# Editing an antibody Fv against an archaeal SHSP domain

The target is an archaeal protein containing a small heat shock protein (SHSP) domain. The binding site spans several of its strands and adjoining loops, with both nonpolar and charged side chains.

Target sequence: MEPLTHVEEIEDSIIIYVDLPFVRKEDISIYLRGRLLEISAVTKVSVEKFNFGVFHRREEMKKFRKVFSLPYEVEPHSAKAKYQNGILKITLKKKVKREEIKVR

Starting antibody Fv: VH: EVQLVQSGPEVKKPGASIKVSCRASGYTFNDHDITWVRQAPGQGLEWMGWINPDLGFTNSAQKFQGRVTMTTDTSTSTAYMEVRSLRSDDTAVYYCARIDLDPLSEDQSSYWGQGTLVTVSS VL: DIVMTQSPLSLPVTLGQPASISCRSSRGVVDSEGNTYLNWFQQRPGQSPRRLIHNASNRDSGVPDRFSGSGSRTDFTLKISRVEAEDVGVYYCMQSLEARYTFGQGTKVEIK

Folding the sequences together gives this model.
């Protein structure tokens, strides 16, 4: 079964849920570059091998890195992330562009 | 090898809709956006929009908002672009493309479909 | 939307000589980390486009080193160090900083 990514969009924010099991939260890195969201993490996987009739088991470190294009610019300092029960929740606030208001 | 294969040319009457397909192969479909670009005869490239197959995010040029729908079918690795309420000035070649956006990736490329000619005439 | 303006719109060139195409954006196309979301595309006659340059100056895979890009913030240049016959076509700059991408008008390169 493939990992799920779910998105909620509300009036001033976008919320991204990433199914990221078997990762410690301190091993998760989240970066914003303009409208590109980068998520990286390191997880441990068990690898089993038979070589010359000998059973081997060891842990290997596996890296996850994924870059997402956001549909609009977000406020870089508004980003919040929470990791619970194998699910990473990222909340991003939409960027408000400055506009000139003409005096009439 | 990365390939994008588009549906064949079509002739439409004004007011009709067109749905162009773009079947991707040679890469993990959900890992990359699909961008749609059109080119009217004798004119330059015009960006229409993009879709992220994984998150379902889209964005489109303002002139197409309300008339263009972009979708994907991940089970067949296929992107679709539909233009409704066609006008004669929608006559163009429509391209799909995968354009790599990650500035840190070492192997940056773009991959383009062969183009789909859509002719709108009465 | 960011407006991309190219000059010249038509560029007759001599085989073996250098060529230079200018692109100007109405706003900076650089993020806070210094990444420049300026792309150059080539479209040969009768073919689909292909990207030549990303990040203002980085060649895409398989692009010959006679193509180079330069510039900063709003002013960008594509150079062909020695024009070959296969370089005939139309060249476009495009910004991808904002979610709504925009192309320049194109520069038609012809052998004179």
């Amino acid at each position: 079964m493939e990992p799920l990514t779910h998105v909620e969009e509300i009036e001033d924010s976008i919320i991204i849920y990433v199914d990221l099991p078997f990762v410690r939260k301190e091993d998760i890195s989240i970066y914003l570059r303009g409208r590109l969201l980068e998520i990286s993490a390191v997880t441990k996987v068990s690898v089993e091998k038979f070589n010359f009739g000998v059973f081997h088991r060891r842990e290997e470190m596996k890296k996850f890195r994924k870059v997402f294009s956001l549909p609009y610019e977000v406020e870089p300092h508004s980003a919040k992330a929470k990791y619970q029960n194998g699910i990473l929740k990222i909340t991003l606030k939409k960027k408000v562009k400055r506009e000139e208001i003409k005096v009439r | 090898e990365v390939q994008l294969v588009q549906s064949g040319p079509e002739v439409k009457k004004p007011g009709a809709s067109i749905k162009v397909s773009c079947r991707a192969s040679g890469y993990t479909f959900n890992d990359h956006d699909i961008t749609w670009v059109r080119q009217a005869p004798g004119q330059g490239l015009e960006w229409m929009g993009w879709i992220n197959p994984d998150l379902g995010f889209t964005n489109s040029a303002q002139k197409f908002q309300g008339r263009v729908t972009m979708t994907t079918d991940t089970s067949t690795s296929t992107a679709y672009m539909e233009v409704r309420s066609l006008r004669s000035d929608d006559t163009a070649v429509y391209y799909c493309a995968r354009i790599d956006l990650d500035p840190l990736s070492e192997d940056q490329s773009s991959y383009w479909g062969q183009g789909t000619l859509v002719t709108v005439s009465s | 939307d960011i407006v991309m303006t190219q000059s010249p719109l038509s560029l007759p060139v001599t085989l073996g000589q250098p060529a230079s195409i200018s692109c100007r954006s109405s706003r900076g196309v650089v993020d806070s980390e210094g990444n420049t979301y300026l792309n150059w595309f080539q479209q040969r006659p009768g073919q689909s486009p292909r990207r030549l340059i990303h990040n203002a100056s980085n060649r895409d895979s398989g692009v010959p080193d006679r193509f180079s890009g330069s510039g900063s913030r709003t002013d960008f240049t594509l150079k062909i160090s020695r024009v070959e016959a296969e370089d005939v076509g139309v060249y476009y700059c495009m910004q991808s900083l904002e979610a709504r991408y925009t192309f320049g008008q194109g520069t038609k390169v012809e052998i004179k």

HC and LC denote the antibody's heavy and light chains, and numbering is sequential along each chain. Every structure and binding outcome here is computed, not measured.

In the starting model, HC Trp50, Leu55 and Phe57 cover a largely nonpolar patch that includes target Val7, Ile14, Phe68, Leu70 and Pro71. HC Asp31 and Asp54 form salt bridges with target Lys66, and HC Asp102 with target Arg65. CDR-L3 gathers around target Arg35. Each variant is made from, and compared with, the best design so far.

## HC W50F, LC D31Q and LC E98D

Q: Is predicted binding diminished in this variant?

A: Yes, diminished. HC Trp50 lies against target Ser69, Leu70 and Pro71, and phenylalanine offers less surface to cover them. LC Asp31 and Glu98 only graze the target beforehand. The variant has no reliable pose, so lost coverage is only a possible explanation.

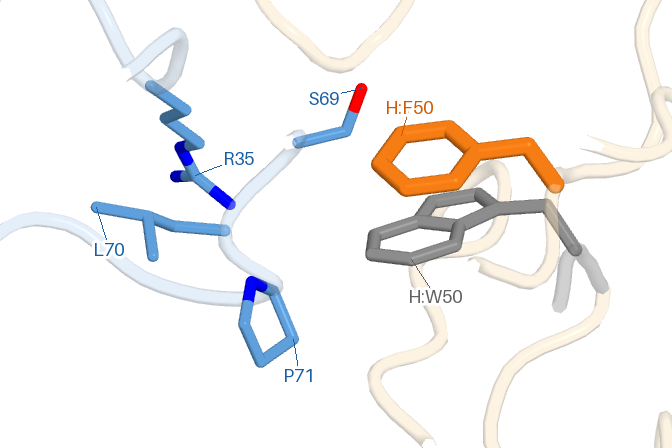
HC W50F beside target Arg35, Ser69, Leu70 and Pro71, with the old side chain gray, the new one orange and target residues blue. Only one of the repeated predictions is pictured each time, with dashes for its possible hydrogen bonds; the text counts only contacts that most of the models share.

## HC D54E, HC D102L and LC Y101W

Q: True or false: this variant is predicted to bind less tightly than the best design so far.

A: True, less tightly. The edits lengthen the acid paired with target Lys66, remove the acid paired with target Arg65, and replace a tyrosine hydrogen-bonded to target Arg35. Any could matter, and the modelled pose is too uncertain to say which.

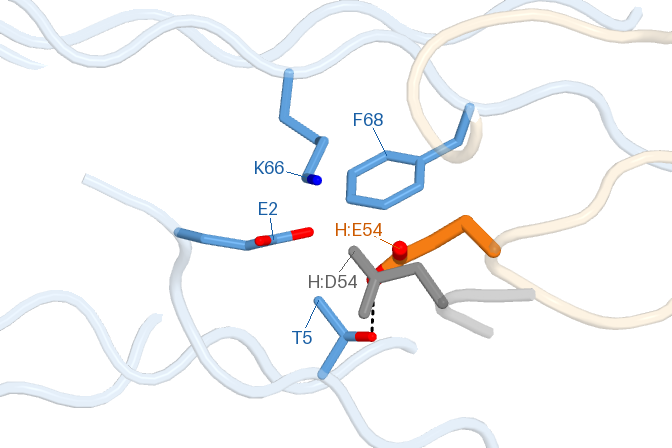
HC D54E near target Glu2, Thr5, Lys66 and Phe68.

## HC W50H and LC Y101L

Q: Will these edits let the binder engage the target more strongly?

A: No, less strongly, according to the prediction. Histidine is smaller and more polar than HC Trp50, and leucine cannot reproduce the side-chain hydrogen bond from LC Tyr101 to target Arg35. No dependable pose emerges, though both replacements of HC Trp50 are consistent with a need for its broad ring.

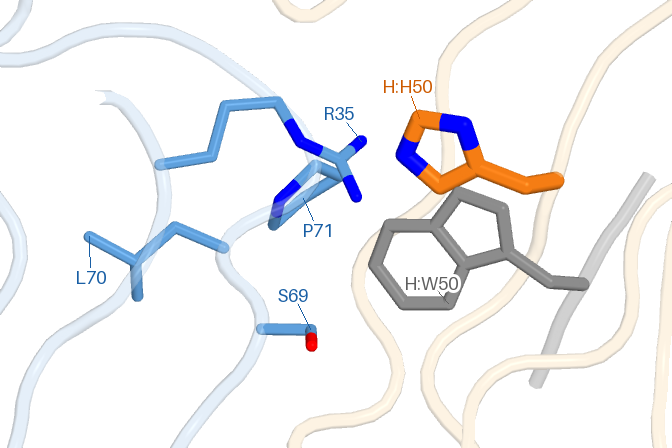
HC W50H near target Arg35, Ser69, Leu70 and Pro71.

## HC D31Y, HC F57H and LC L97D

Q: Suppose someone swaps these in. Is that an upgrade for binding?

A: No, a predicted downgrade. HC Tyr31 cannot form a salt bridge with target Lys66, and HC His57 brings polarity where phenylalanine meets target Val7, Ile14, Leu70 and Pro71. LC Leu97 bonds to target Arg35 through its backbone, so that edit is harder to judge. The variant's placement is uncertain.

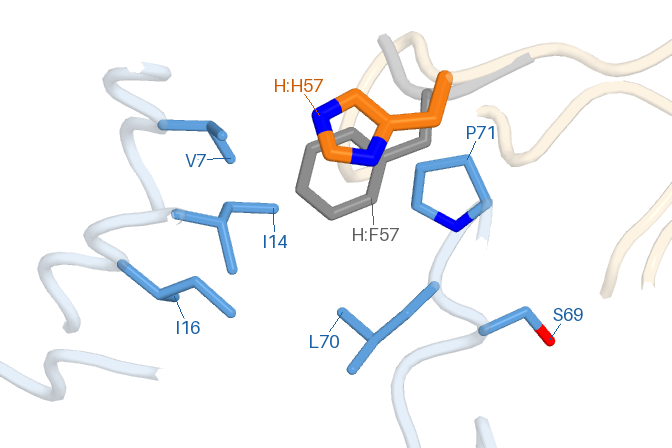
HC F57H among target Val7, Ile14, Ile16, Leu70 and Pro71.

## HC D33T and HC F57H

Q: How do these edits affect the computed favourability of binding?

A: It goes down. HC Asp33 hydrogen-bonds to target Ser69, which threonine may not reach. HC His57 again puts a polar ring at a nonpolar patch. Its recurrence makes it a suspect, but there is no trustworthy pose to confirm this.

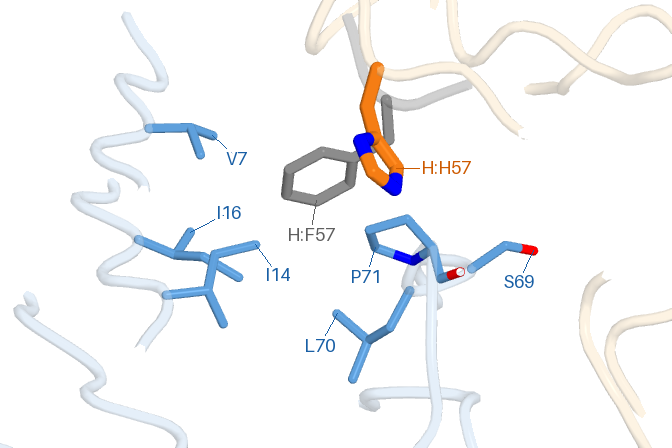
HC F57H, overlaid on the earlier design's pose, near target Val7, Ile14, Leu70 and Pro71.

## HC D54W, LC N35Y and LC E98D

Q: I only have budget for variants predicted to improve binding. Does this one qualify?

A: It qualifies; predicted binding rises greatly. HC Trp54 gives up the salt bridge with target Lys66, but spreads across target Thr5, Val18, Phe64, Lys66 and Phe68 and hydrogen-bonds to the backbone of target Pro3. An indole can both bury nonpolar surface and donate a hydrogen bond, making it the likeliest contributor.

LC Tyr35, like the asparagine before it, only brushes target Arg33. LC Asp98 gains a backbone hydrogen bond to target Arg35, while LC Tyr101 loses its bond there. All three edits carry forward.

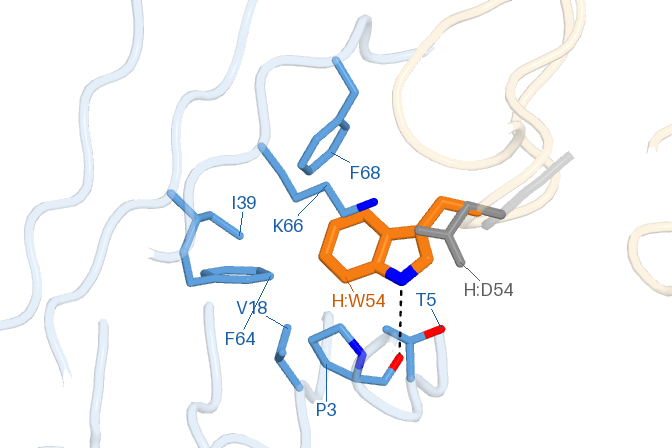
HC D54W among target Pro3, Thr5, Val18, Phe64, Lys66 and Phe68.

## HC F57D and HC P103G

Q: Is predicted binding diminished by this pair?

A: Yes, severely. HC Phe57 now contacts target Val7, Ile14, Ile16, Phe68, Leu70 and Pro71, surroundings where burying an aspartate should be costly. Glycine removes the HC Pro103 ring from target Arg33 and Leu36 and may loosen CDR-H3. Both explanations are tentative, since the variant finds no convincing pose.

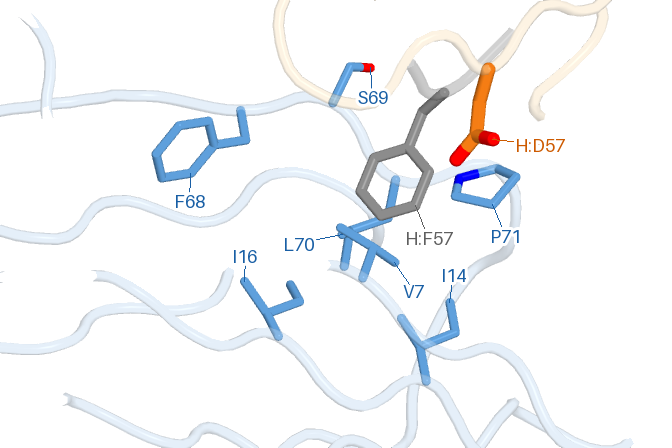
HC F57D among target Val7, Ile14, Ile16, Phe68, Leu70 and Pro71.

## HC F57Y and LC D98G

Q: True or false: this variant is expected to bind less tightly than the best design so far.

A: True, far less tightly. HC Tyr57 adds a hydroxyl that the nonpolar patch may not accommodate. LC Gly98 could in principle keep the backbone bond to target Arg35, but makes the loop more flexible. The pose is too doubtful to distinguish these effects.

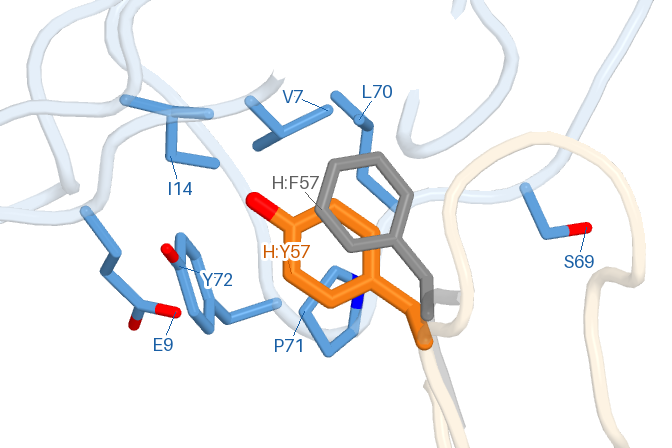
HC F57Y near target Val7, Glu9, Ile14, Leu70 and Pro71.

## HC N30T and HC S105K

Q: Will these edits let the binder engage the target more strongly?

A: Yes, more strongly in the model. HC Asn30 only skims target Glu2 and Lys66, whereas threonine hydrogen-bonds to both and rests against the glutamate. Its short, hydroxyl-bearing side chain seems suited to this polar edge. HC position 105 makes no stable contact before or after, though an indirect effect is possible. Both edits are kept.

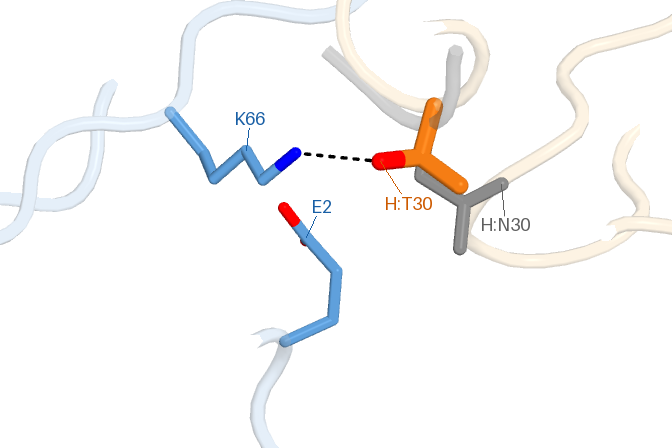
HC N30T beside target Glu2 and Lys66.

## HC L55M and HC D102N

Q: Suppose someone makes these swaps. Is that an upgrade for binding?

A: Yes, a predicted upgrade. HC Met55 keeps leucine's contacts with target Thr5, Ile16 and Phe68 but leaves target Val7. HC position 102 loses its charge and shifts from target Val67 to Leu36. HC Thr30 gains a backbone hydrogen bond to target Lys66, and HC Trp54 settles against target Pro3. Flexible methionine may help its neighbours fit, and a neutral amide may suit nonpolar surroundings better than an acid. Both edits carry forward.

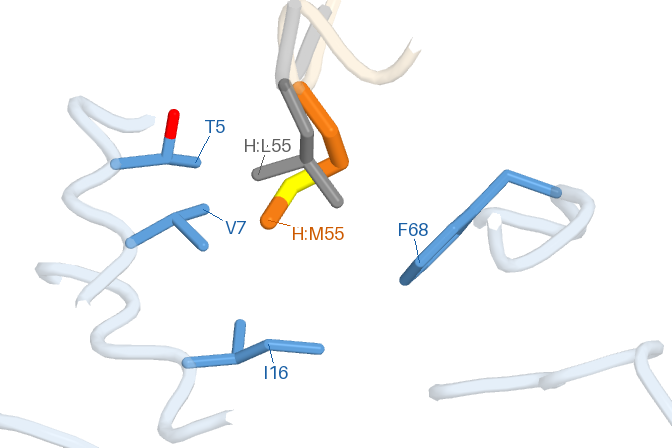
HC L55M near target Thr5, Val7, Ile16 and Phe68.

## HC W54Y, HC P103R and LC Y35L

Q: How is the modelled favourability of binding affected?

A: It drops sharply. HC Tyr54 still touches target Thr5, Lys66 and Phe68, but loses tryptophan's hydrogen bonds and its reach to target Pro3, Val18 and Phe64. HC Arg103 trades target Leu36 for Val67 and brings positive charge near target Arg65. LC position 35 remains peripheral. Reduced burial and repulsion probably both contribute.

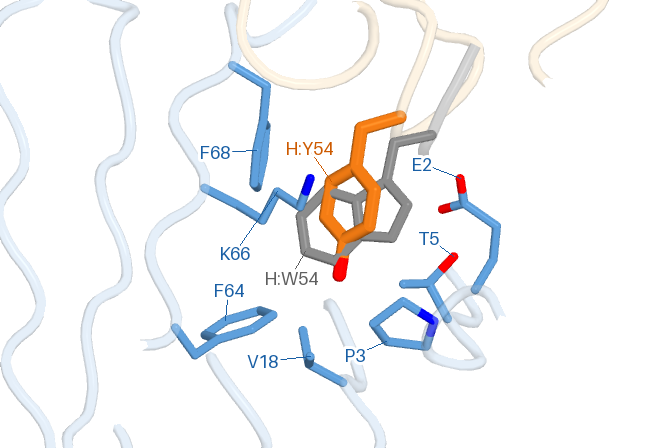
HC W54Y among target Pro3, Thr5, Val18, Phe64, Lys66 and Phe68.

## HC N102I, HC L104F and LC D98E

Q: If only gains in predicted binding are worth paying for, does this variant qualify?

A: It doesn't; predicted binding falls. HC Ile102 loses hold of target Leu36. HC Leu104 nestles against target Tyr31, Leu36 and Val67, with a backbone bond to target Arg65, but phenylalanine meets only target Arg33, perhaps because it is too bulky for that spot. LC position 98 stays marginal, while LC Ser96 loses its backbone bond to target Arg35.

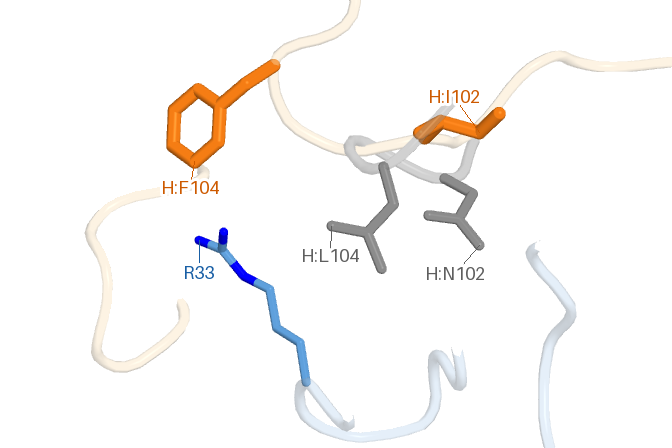
HC L104F and N102I near target Arg33, with the earlier binder overlaid on the new pose.

## HC N102V and LC D98Y

Q: Do these edits diminish computed binding?

A: Yes, they do. HC Val102 moves from target Leu36 to Val67, and LC Tyr98 reaches target Glu73. New hydrogen bonds form elsewhere, but HC Leu104 loses both target Val67 and its backbone bond to target Arg65. The rearranged CDR-H3 apparently fits less well.

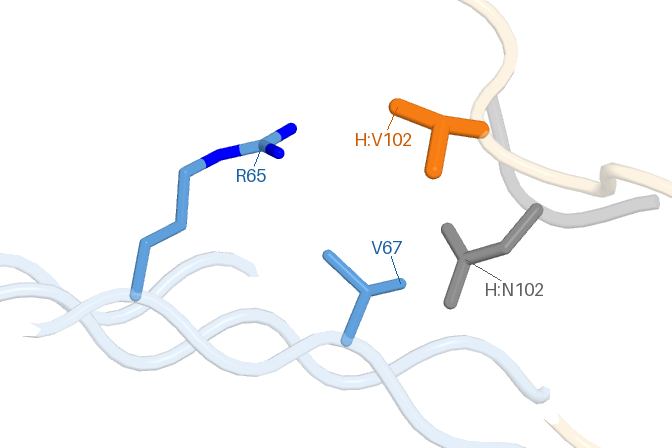
HC N102V near target Arg65 and Val67, with the earlier binder overlaid on the new pose.

## HC D31N, HC N52P and HC N102H

Q: True or false: this variant binds less tightly in the model than the best design so far.

A: True, by a wide margin. HC Asn31 relieves a like-charge approach to target Glu2, but reduces the salt bridge with target Lys66 to a hydrogen bond. HC Pro52 makes little contact and may distort CDR-H2. HC His102 touches target Leu36 and Val67, while HC Leu104 loses the latter. No single cause is isolated.

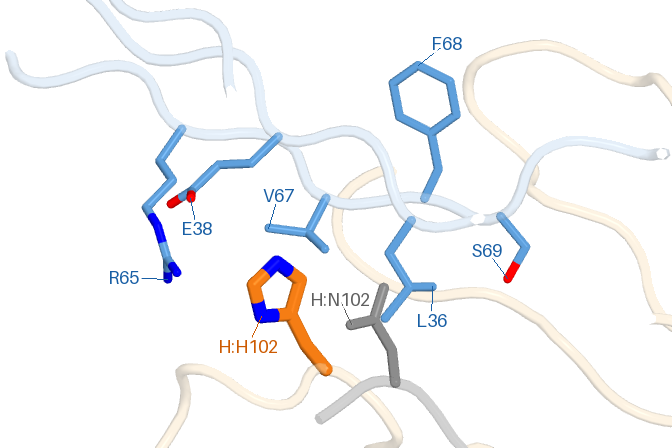
HC N102H near target Leu36, Glu38, Arg65 and Val67.

## HC T28V and LC D98P

Q: Will this pair let the binder engage the target more strongly?

A: No, less strongly, the model suggests. Both positions gain contact: HC Val28 with target Glu2, and LC Pro98 with target Arg35. However, HC Trp50 lets go of target Leu70 and Pro71, and HC Thr30 loses its backbone bond to target Lys66. Gains at the rim seem to come at the centre's expense.

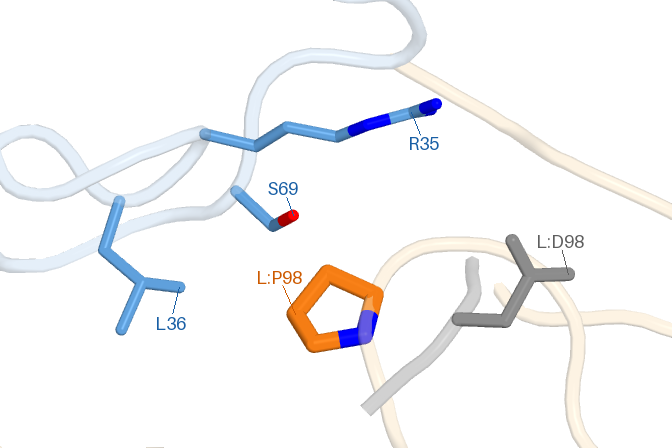
LC D98P near target Arg35, Leu36 and Ser69, with the earlier binder overlaid on the new pose.

## HC T30L and LC D31K

Q: Would swapping these in be an upgrade for binding?

A: No, a large predicted downgrade. HC Leu30 still touches target Glu2, but threonine's hydrogen bonds to it and to target Lys66 are gone. Reversing the charge at LC position 31 trades a salt bridge with target Arg33 for one with target Glu73. That new pairing apparently fails to cover the losses, which include HC Leu104's backbone bond to target Arg65.

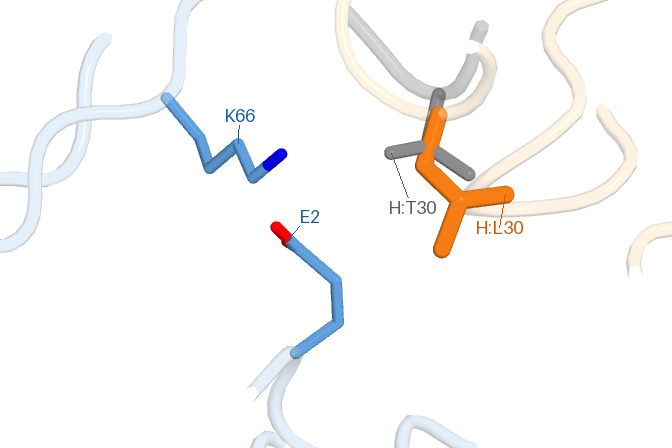
HC T30L beside target Glu2 and Lys66.

## HC D33E and LC D31N

Q: What happens to the predicted favourability of binding?

A: It goes down steeply. The longer HC Glu33 hydrogen-bonds to target Ser69, which aspartate by now scarcely reaches. But neutral LC Asn31 forfeits the salt bridge with target Arg33, and the backbone bonds of HC Thr30 and Leu104 disappear. Together with the previous variant, this suggests that the LC acid is useful.

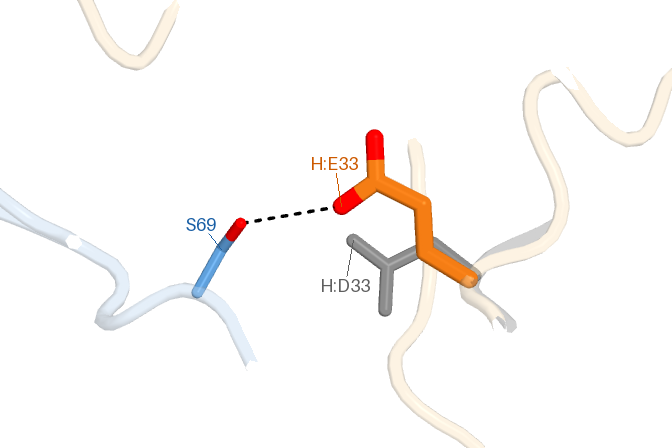
HC D33E beside target Ser69.

## HC F57Y and HC T58V

Q: My budget covers only predicted improvements in binding. Does this pair qualify?

A: It doesn't; predicted binding is much weaker. HC Tyr57 retains target Val7 and Pro71 but loses target Ile14, Ile16, Phe68 and Leu70, as though its hydroxyl keeps the ring from seating. HC Val58 gives up a faint contact with target Pro71, and HC Trp54 switches its hydrogen bond from target Pro3 to Glu2. Every variant with a more polar residue at HC position 57 fares worse, though always alongside other edits.

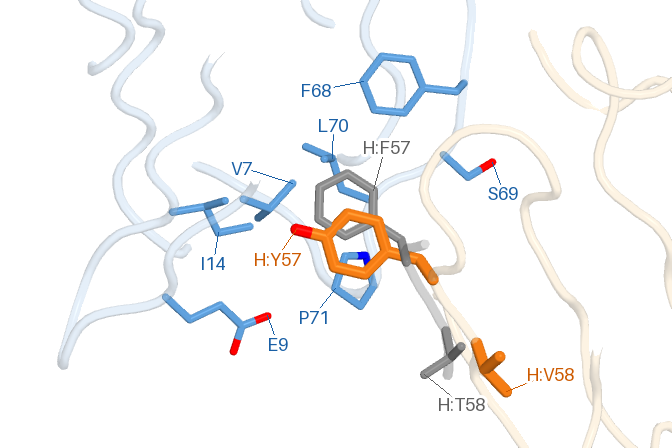
HC F57Y and T58V near target Val7, Ile14, Phe68, Leu70 and Pro71.

## What this target wants from a binder

The best design overall carries HC N30T, D54W, L55M, D102N and S105K, with LC N35Y and E98D. It is predicted to bind far better than the start, and its modelled interface is confident.

Final sequence: VH: EVQLVQSGPEVKKPGASIKVSCRASGYTFTDHDITWVRQAPGQGLEWMGWINPWMGFTNSAQKFQGRVTMTTDTSTSTAYMEVRSLRSDDTAVYYCARIDLNPLKEDQSSYWGQGTLVTVSS VL: DIVMTQSPLSLPVTLGQPASISCRSSRGVVDSEGYTYLNWFQQRPGQSPRRLIHNASNRDSGVPDRFSGSGSRTDFTLKISRVEAEDVGVYYCMQSLDARYTFGQGTKVEIK

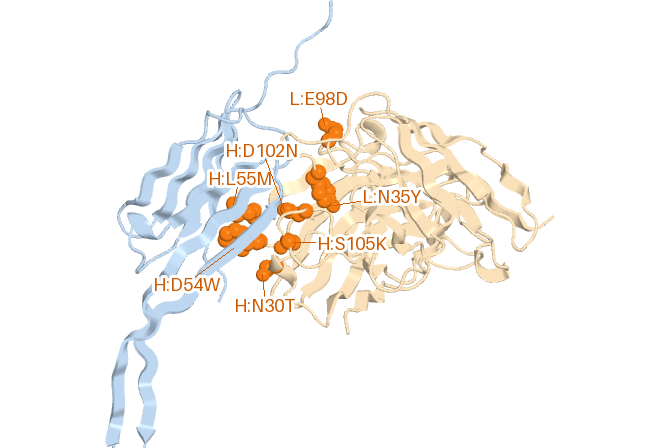
The whole final complex, with the target pale blue, the binder pale orange and side chains that differ from the start as orange spheres.

Because the edits come in groups, individual preferences remain inferences. The predictions favor a hydrophobic CDR-H2: HC Trp54 reaching target Val18 and Phe64, HC Met55 against target Ile16 and Phe68, and HC Phe57 and Trp50 over target Leu70 and Pro71. In CDR-H3, they favor HC Asn102, Pro103 and Leu104 around target Leu36, with the leucine also reaching target Tyr31 and Val67.

At the edges, they favor matched polar groups: HC Thr30 by target Glu2, HC Asp31 by target Lys66, LC Asp31 by target Arg33, and CDR-L3 backbone bonds to target Arg35.

They disfavor polar replacements for HC Phe57, smaller rings at HC positions 50 and 54, nonpolar or bulkier residues at HC position 102, positive charge near target Arg65, and new rim contacts that unseat the hydrophobic centre.